Mutating a minibinder against an OsmC family protein

The target is an OsmC family protein from the Terrabacteria group: MSSVKVKWQNDLYFQGVSGSGQTVQLEGATGTGQGVRPSEMLLLALGGCTGMDIVSLLQKFEARLDHFQVELGGEKHSQHPKSFRTITAVYHISGDVTPQQAWKAVSSSYKKYSVIANSLQANIEYRVLLNGEEITEK

The starting design is a minibinder of 90 residues: SHREKILKYFIKNKKWQIRFLKKVIQFFKIMLAFLQQQLRNASPKDRKLIRELRQQIRLVKQFIYVVKFMLNNAKNDKSEAEDELEALHH

Here is the predicted structure of the unmutated complex.
Amino acid sequence: MSSVKVKWQNDLYFQGVSGSGQTVQLEGATGTGQGVRPSEMLLLALGGCTGMDIVSLLQKFEARLDHFQVELGGEKHSQHPKSFRTITAVYHISGDVTPQQAWKAVSSSYKKYSVIANSLQANIEYRVLLNGEEITEK
Amino acid sequence: SHREKILKYFIKNKKWQIRFLKKVIQFFKIMLAFLQQQLRNASPKDRKLIRELRQQIRLVKQFIYVVKFMLNNAKNDKSEAEDELEALHH
Repeated sequence: MSSVKVKWQNDLYFQGVSGSGQTVQLEGATGTGQGVRPSEMLLLALGGCTGMDIVSLLQKFEARLDHFQVELGGEKHSQHPKSFRTITAVYHISGDVTPQQAWKAVSSSYKKYSVIANSLQANIEYRVLLNGEEITEK
Repeated sequence: SHREKILKYFIKNKKWQIRFLKKVIQFFKIMLAFLQQQLRNASPKDRKLIRELRQQIRLVKQFIYVVKFMLNNAKNDKSEAEDELEALHH
């Protein structure tokens, strides 16, 4: 069983220490960008979760996946620290994967998150680049 | 069988996804606890800090809810694959 420690440093800065001794710098609304903010962790969770869904589905389709990456960003409301207005995810998929397989994998993952978009009062948008070419549902 | 191997790999990936999401939830719970402590310790006269802390606390609570929803979905996906795998053995 892994465990973690979180040590207060000052103001809104905290240090997370993993059981293996690796550290991550945490910061809140008034931070200077030296740590991971709550909104950034949410983007990492969304990217990681949807990425694992997509890779799992592509393998279930028996597609040959060479590379997978997701880039996430967000447009926030005007006040800091702010909830997202729009979250945009760009999926980069390369390999022996058909456009239908790629689109089905990404869209199937995102169907699960419509409830989340409503809860956050945010748009969640995505684009898919397959072997360097953007594809769309048709 | 080939189908059995695909399902076993899918289940393995879902186990990893579940572990990942549980760690994210723990990260947010720890952050929430420290934000709440900072709010208790804040000077009542520092209105800007208090407002910002309350806003962050509300946001982190929303994020915990969202990640718990993701976790539940991953658990359901794993359970469905496990049921399918069991059916192949009957």

The site is mostly helical. The target's P38, M41, L42, A45, C49, M52, I116 and L120 form a largely nonpolar surface, with the charged D53, K60, E62 and K112 nearby, and the binder lays two helices against it. Every structure and every effect on binding described here is computed rather than measured. Each step makes one mutation in the working design, the best so far, and is judged against it.

Step 1. The binder's F63, in helix 2, rests against the target's P38, S39, L42 and L120. Is F63L likely to be harmful to binding?

Result: Yes, it is predicted to be harmful, and F63 stays. The variant has no reliable placement on the target. Leucine is still nonpolar, but probably cannot span this patch as the ring does.

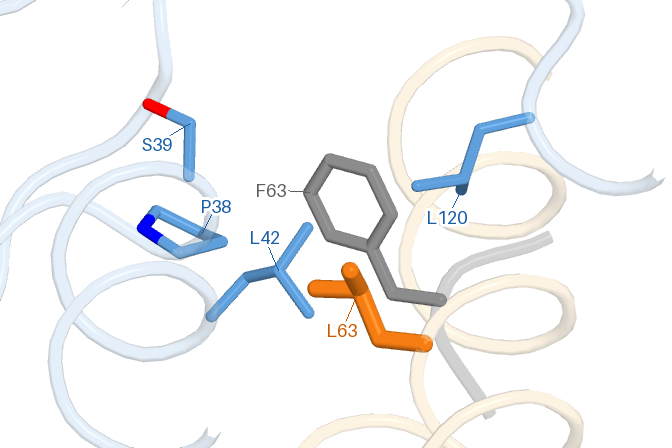
F63L beside the target's P38, S39, L42 and L120, with the old side chain gray, the new one orange and target residues blue. Only one of the repeated predictions is pictured each time, with dashes for its possible hydrogen bonds; the discussion ignores those that don't recur across predictions.

Step 2. The binder's V24, in helix 1, touches the target's M41 and A45. Does V24L make the binder bind better?

Result: No, predicted binding is far worse, so V24 remains. No dependable bound structure emerges. The helices may lie too close here to admit leucine's extra carbon and different branching.

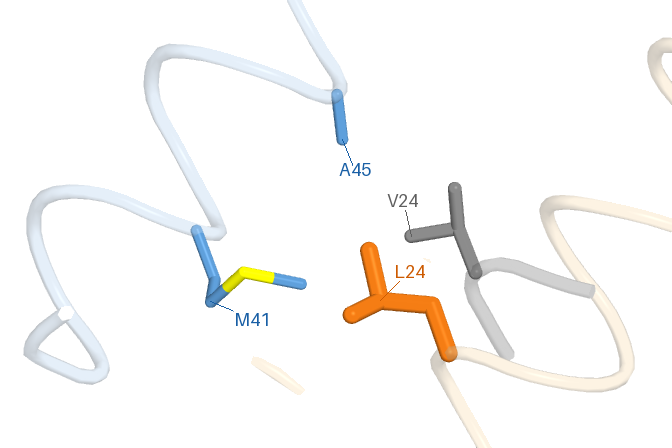
V24L with the target's M41 and A45.

Step 3. One turn along, the binder's F28 covers the target's P38, M41 and L42. Does F28M weaken or strengthen the binder's grip?

Result: It weakens the predicted grip and is dropped. Where methionine would sit is uncertain, but a thin, flexible chain plausibly covers these nonpolar residues less well than a broad, rigid ring.

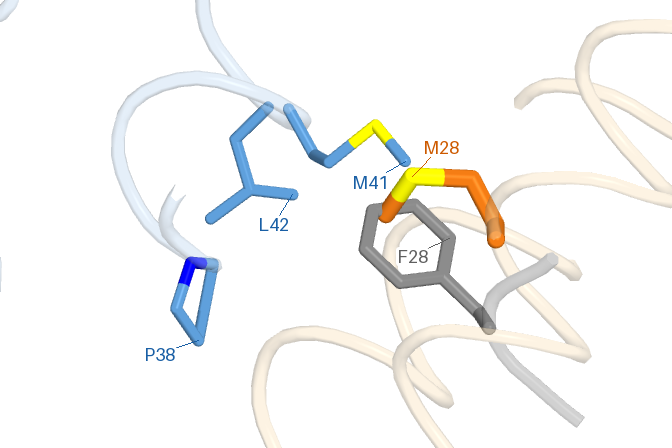
F28M with the target's P38, M41 and L42.

Step 4. The binder's E84, near the end of helix 2, has no consistent contact with the target. Is binding impaired by E84W?

Result: Yes, it is predicted to be severely impaired, and E84 stays. The variant cannot be placed with confidence, and no lost contact of E84 explains why.

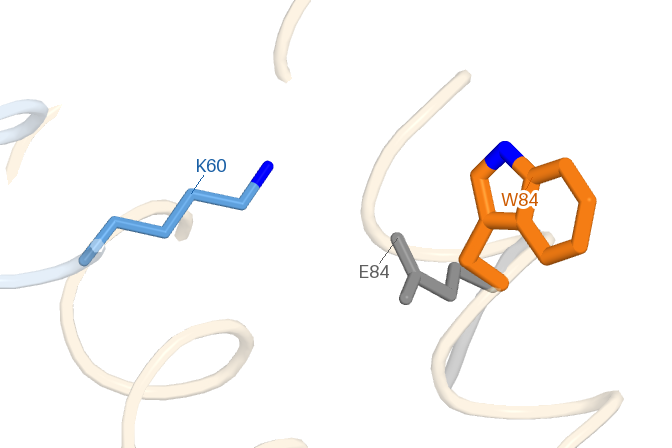
E84W, overlaid on the earlier design's pose, with the target's K60.

Step 5. Threonine is small, polar and uncharged. At that same binder position, what does E84T do to affinity for the target?

Result: It lowers predicted affinity sharply, again with no settled binding arrangement, and is discarded. Since two very different replacements fare alike, glutamate may contribute through its negative charge or its greater tendency to form a helix.

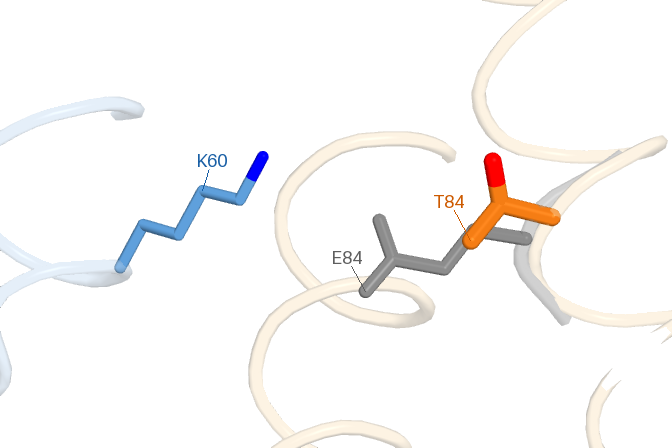
E84T, overlaid on the earlier design's pose, with the target's K60.

Step 6. The binder's F20, in helix 1, lies over the target's A45, G48 and M52. Is F20W likely to harm binding?

Result: Yes, the predicted harm is large, so F20 is retained. Alanine and glycine can leave a shallow hollow on a helix that suits a phenyl ring. Tryptophan's double ring may overfill it, though there is no trustworthy structure to check.

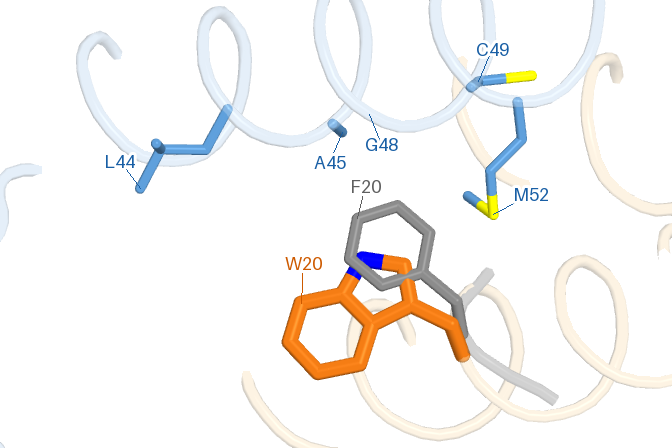
F20W, overlaid on the earlier design's pose, with the target's L44, A45, G48, C49 and M52.

Step 7. Earlier in helix 1, the binder's F10 leans on the target's S56 and K60. Does F10E improve binding?

Result: No, the variant is predicted to bind far worse and finds no clear position. F10 stays. Glutamate could in principle pair with K60, but the ring's packing, perhaps along the lysine's hydrocarbon stem, appears to be worth more.

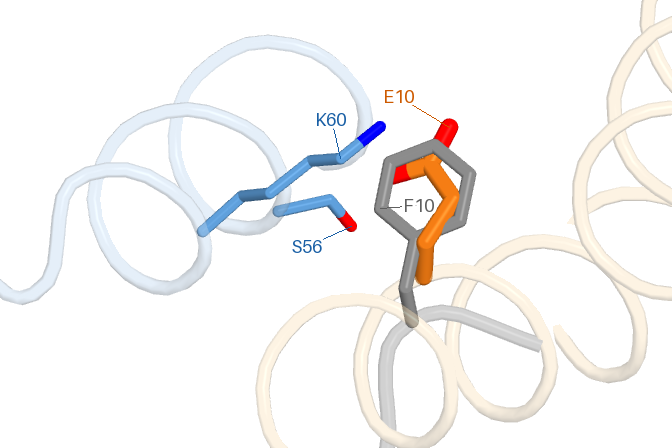
F10E, overlaid on the earlier design's pose, with the target's S56 and K60.

Step 8. The binder's Q56, in helix 2, only grazes the target's P38 and P81. Would Q56E weaken or strengthen the grip?

Result: It strengthens the predicted grip and enters the working design. E56 just brushes P38, while the binder's Y65 gains a contact with the target's S119. The contacts of E56 itself do not explain the gain. An added negative charge might steady a helix rich in lysine and arginine.

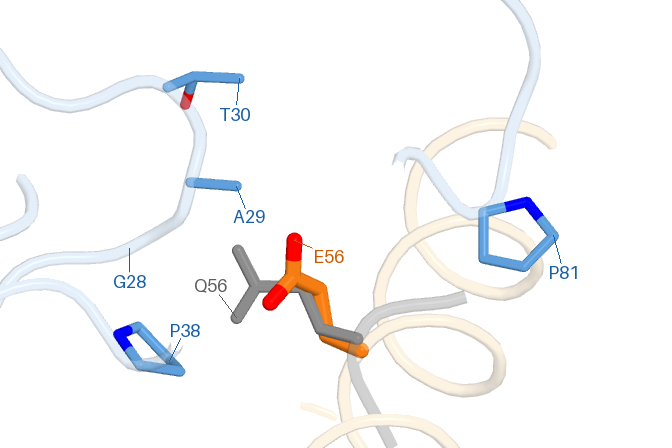
Q56E with the target's G28, A29, T30, P38 and P81.

Step 9. The binder's Q62, in helix 2, hydrogen-bonds to the backbone of the target's S119 and touches L120. Is binding impaired by Q62L?

Result: Yes, heavily in the prediction, which yields no reliable complex. Q62 is kept. Leucine cannot make the amide's hydrogen bond, which probably helps to position helix 2.

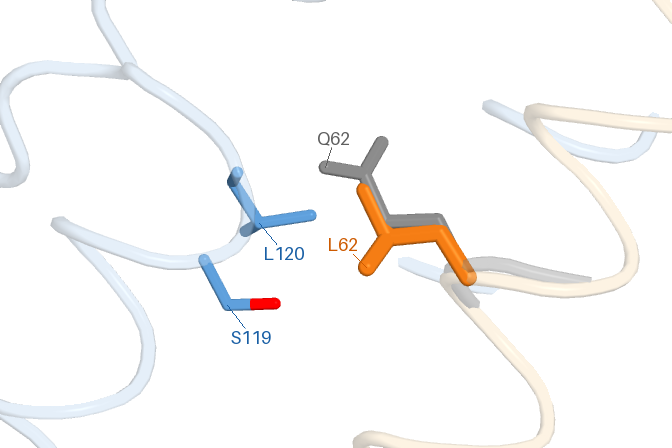
Q62L, overlaid on the earlier design's pose, with the target's S119 and L120.

Step 10. The binder's M70, in helix 2, nestles among the target's L46, C49, Y113 and I116. What does M70Y do to affinity?

Result: It greatly lowers expected affinity and leaves the binder's placement in doubt, so M70 remains. Methionine can bend to fit an irregular pocket, whereas tyrosine likely brings too much rigid bulk, along with a hydroxyl that needs a partner.

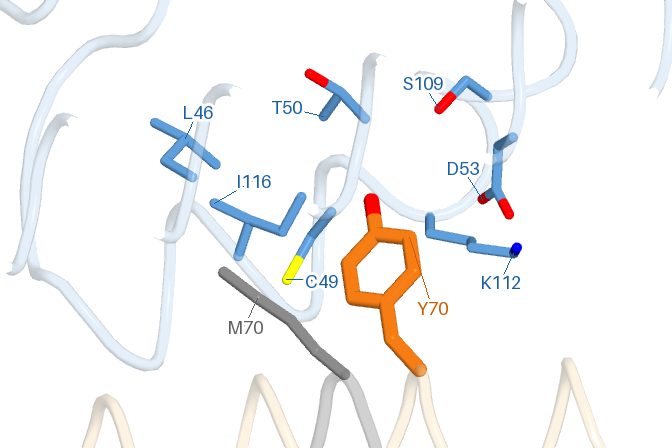
M70Y with nearby target residues, including L46, C49, D53 and I116.

Step 11. Further along helix 2, the binder's D77 forms a salt bridge with the target's K112 and sits near the like charge of the target's D53. Is D77E likely to be harmful?

Result: No, it is predicted to be about neutral, and the working design keeps D77. E77 holds the salt bridge and also presses against K112, but is still near D53. The binder's Q17 gains packing with the target's C49, while the binder's I6 and F10 lose theirs with E62, S56 and K60 of the target. These gains and losses may cancel.

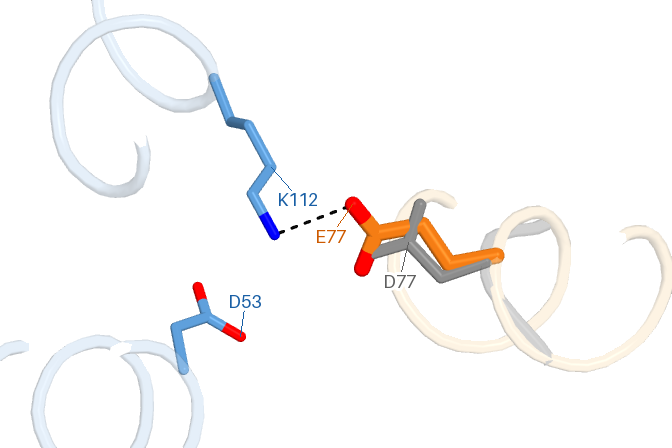
D77E with the target's D53 and K112, the old binder overlaid on the new pose.

Step 12. The binder's V66, in helix 2, meets the target's I116 and L120. Does V66L make it bind better?

Result: No, modelled binding is worse, and V66 stays. Leucine reaches the same partners and the binder's Q17 gains packing with the target's C49, but the binder's Y65 loses its contact with S119. The longer side chain may nudge helix 2 away from the target.

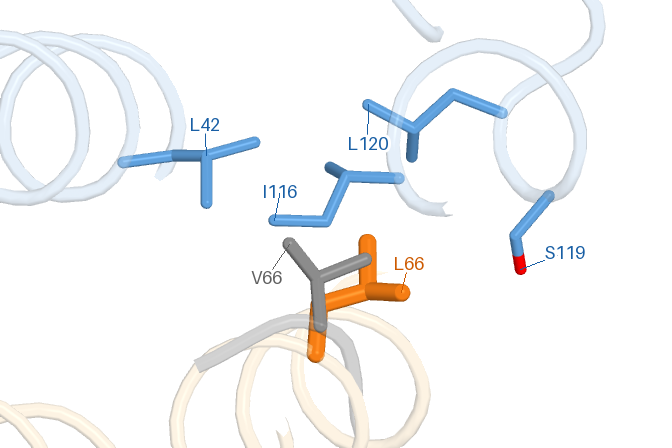
V66L with the target's L42, I116, S119 and L120.

Step 13. The binder's F63 still contacts the target's P38, S39, L42 and L120. Does F63Y loosen or tighten the grip?

Result: It tightens the predicted grip and joins Q56E in the working design. Y63 keeps P38, L42 and L120 but no longer touches S39. The ring presumably preserves the packing that leucine could not supply. No hydrogen bond to the target appears for the hydroxyl, so the improvement itself is unexplained.

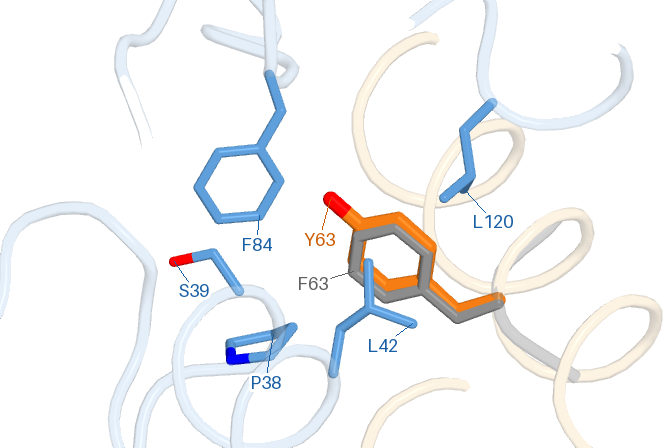
F63Y with the target's P38, S39, L42, F84 and L120.

Step 14. The binder's Y63 now sits against the target's P38, L42 and L120. Is binding impaired by Y63V?

Result: Yes, computed binding is greatly impaired, with no convincing bound arrangement, and Y63 is retained. Together with F63L, this suggests that the patch needs the reach and flat face of an aromatic ring. Valine is the shortest side chain tried here.

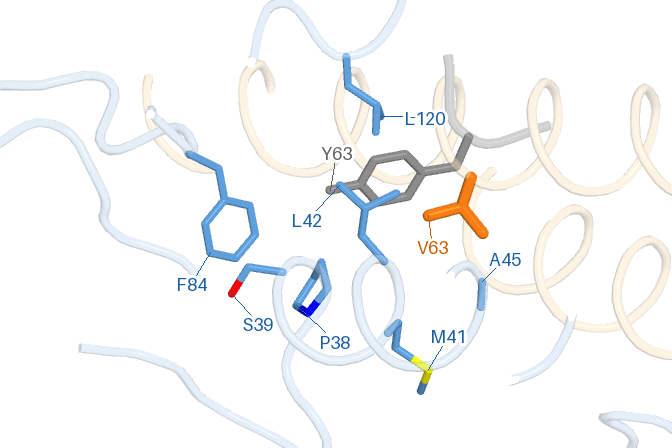
Y63V with nearby target residues, including P38, L42, F84 and L120.

Step 15. The binder's F27, in helix 1, lies against the target's V24, L26, V36 and M41. What does F27K do to affinity?

Result: It raises predicted affinity and is carried forward. K27 still touches M41 and hydrogen-bonds to the backbone of T32 in a target loop. The binder's K12, N13 and W16 gain contact with the target's L12, while the binder's I30 and F34 lose contact with the target's G16, L26 and F14. Lysine may suit this spot by offering a nonpolar stem and a polar tip, though the shift in contacts along helix 1 could matter as much.

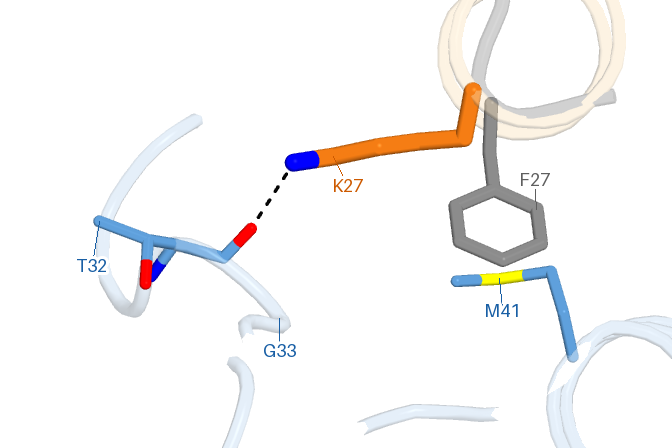
F27K with the target's T32, G33 and M41, the old binder overlaid on the new pose.

Step 16. In the working design, the binder's W16, in helix 1, contacts the target's L12, Y13 and E27. Is W16A likely to be harmful to binding?

Result: No, it is predicted to be beneficial, and it is kept. A16 only skims the target's E27 and M52. The binder's Q17 also loses packing with the target's C49, as does M70 with the target's Y113. Lost contacts do not account for a gain, but the bulky ring may have hindered the helix from settling beside the target's loops.

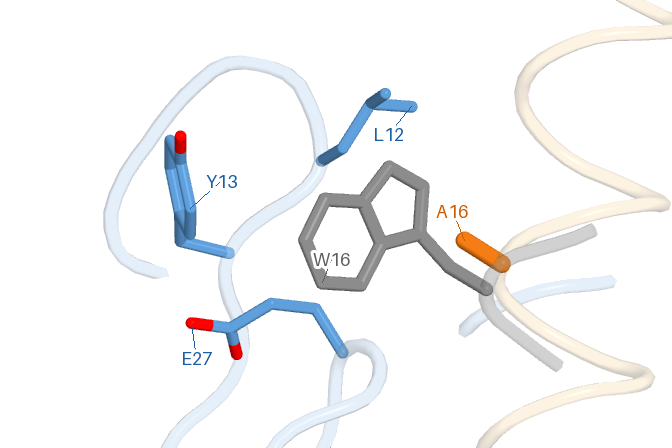
W16A with the target's L12, Y13 and E27.

The best design overall carries W16A, F27K, Q56E and F63Y: SHREKILKYFIKNKKAQIRFLKKVIQKFKIMLAFLQQQLRNASPKDRKLIRELRQEIRLVKQYIYVVKFMLNNAKNDKSEAEDELEALHH

It is predicted to bind far better than the starting design, and its interface is modelled with confidence.

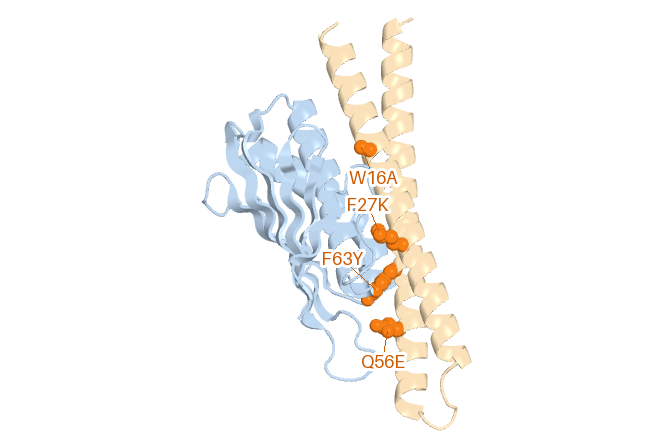
The whole final complex, with the target pale blue, the binder pale orange and the side chains that differ from the start as orange spheres.

For this target, the predictions favor a closely fitted nonpolar core. On the binder, that means phenylalanine at 20 over the target's A45 and G48, phenylalanine at 28 on P38, M41 and L42, and an aromatic ring at 63, preferably tyrosine, reaching P38, L42 and L120. Binder positions 24 and 66 favor valine over leucine, and 70 favors flexible methionine over tyrosine. Avoid removing these rings, enlarging the valines or putting tryptophan at 20.

Around the core, the predictions favor keeping the binder's F10 against the target's S56 and K60, and its Q62 bonded to the target's S119 backbone. Either acidic residue at binder position 77 can pair with the target's K112. Near the target's loops, alanine at binder position 16 and lysine at 27 are preferred to the original aromatics, although the K27 hydrogen bond is absent from the final model. Glutamate is favored at binder positions 56 and 84 despite little or no direct contact, so avoid assuming that a residue away from the interface is free to change.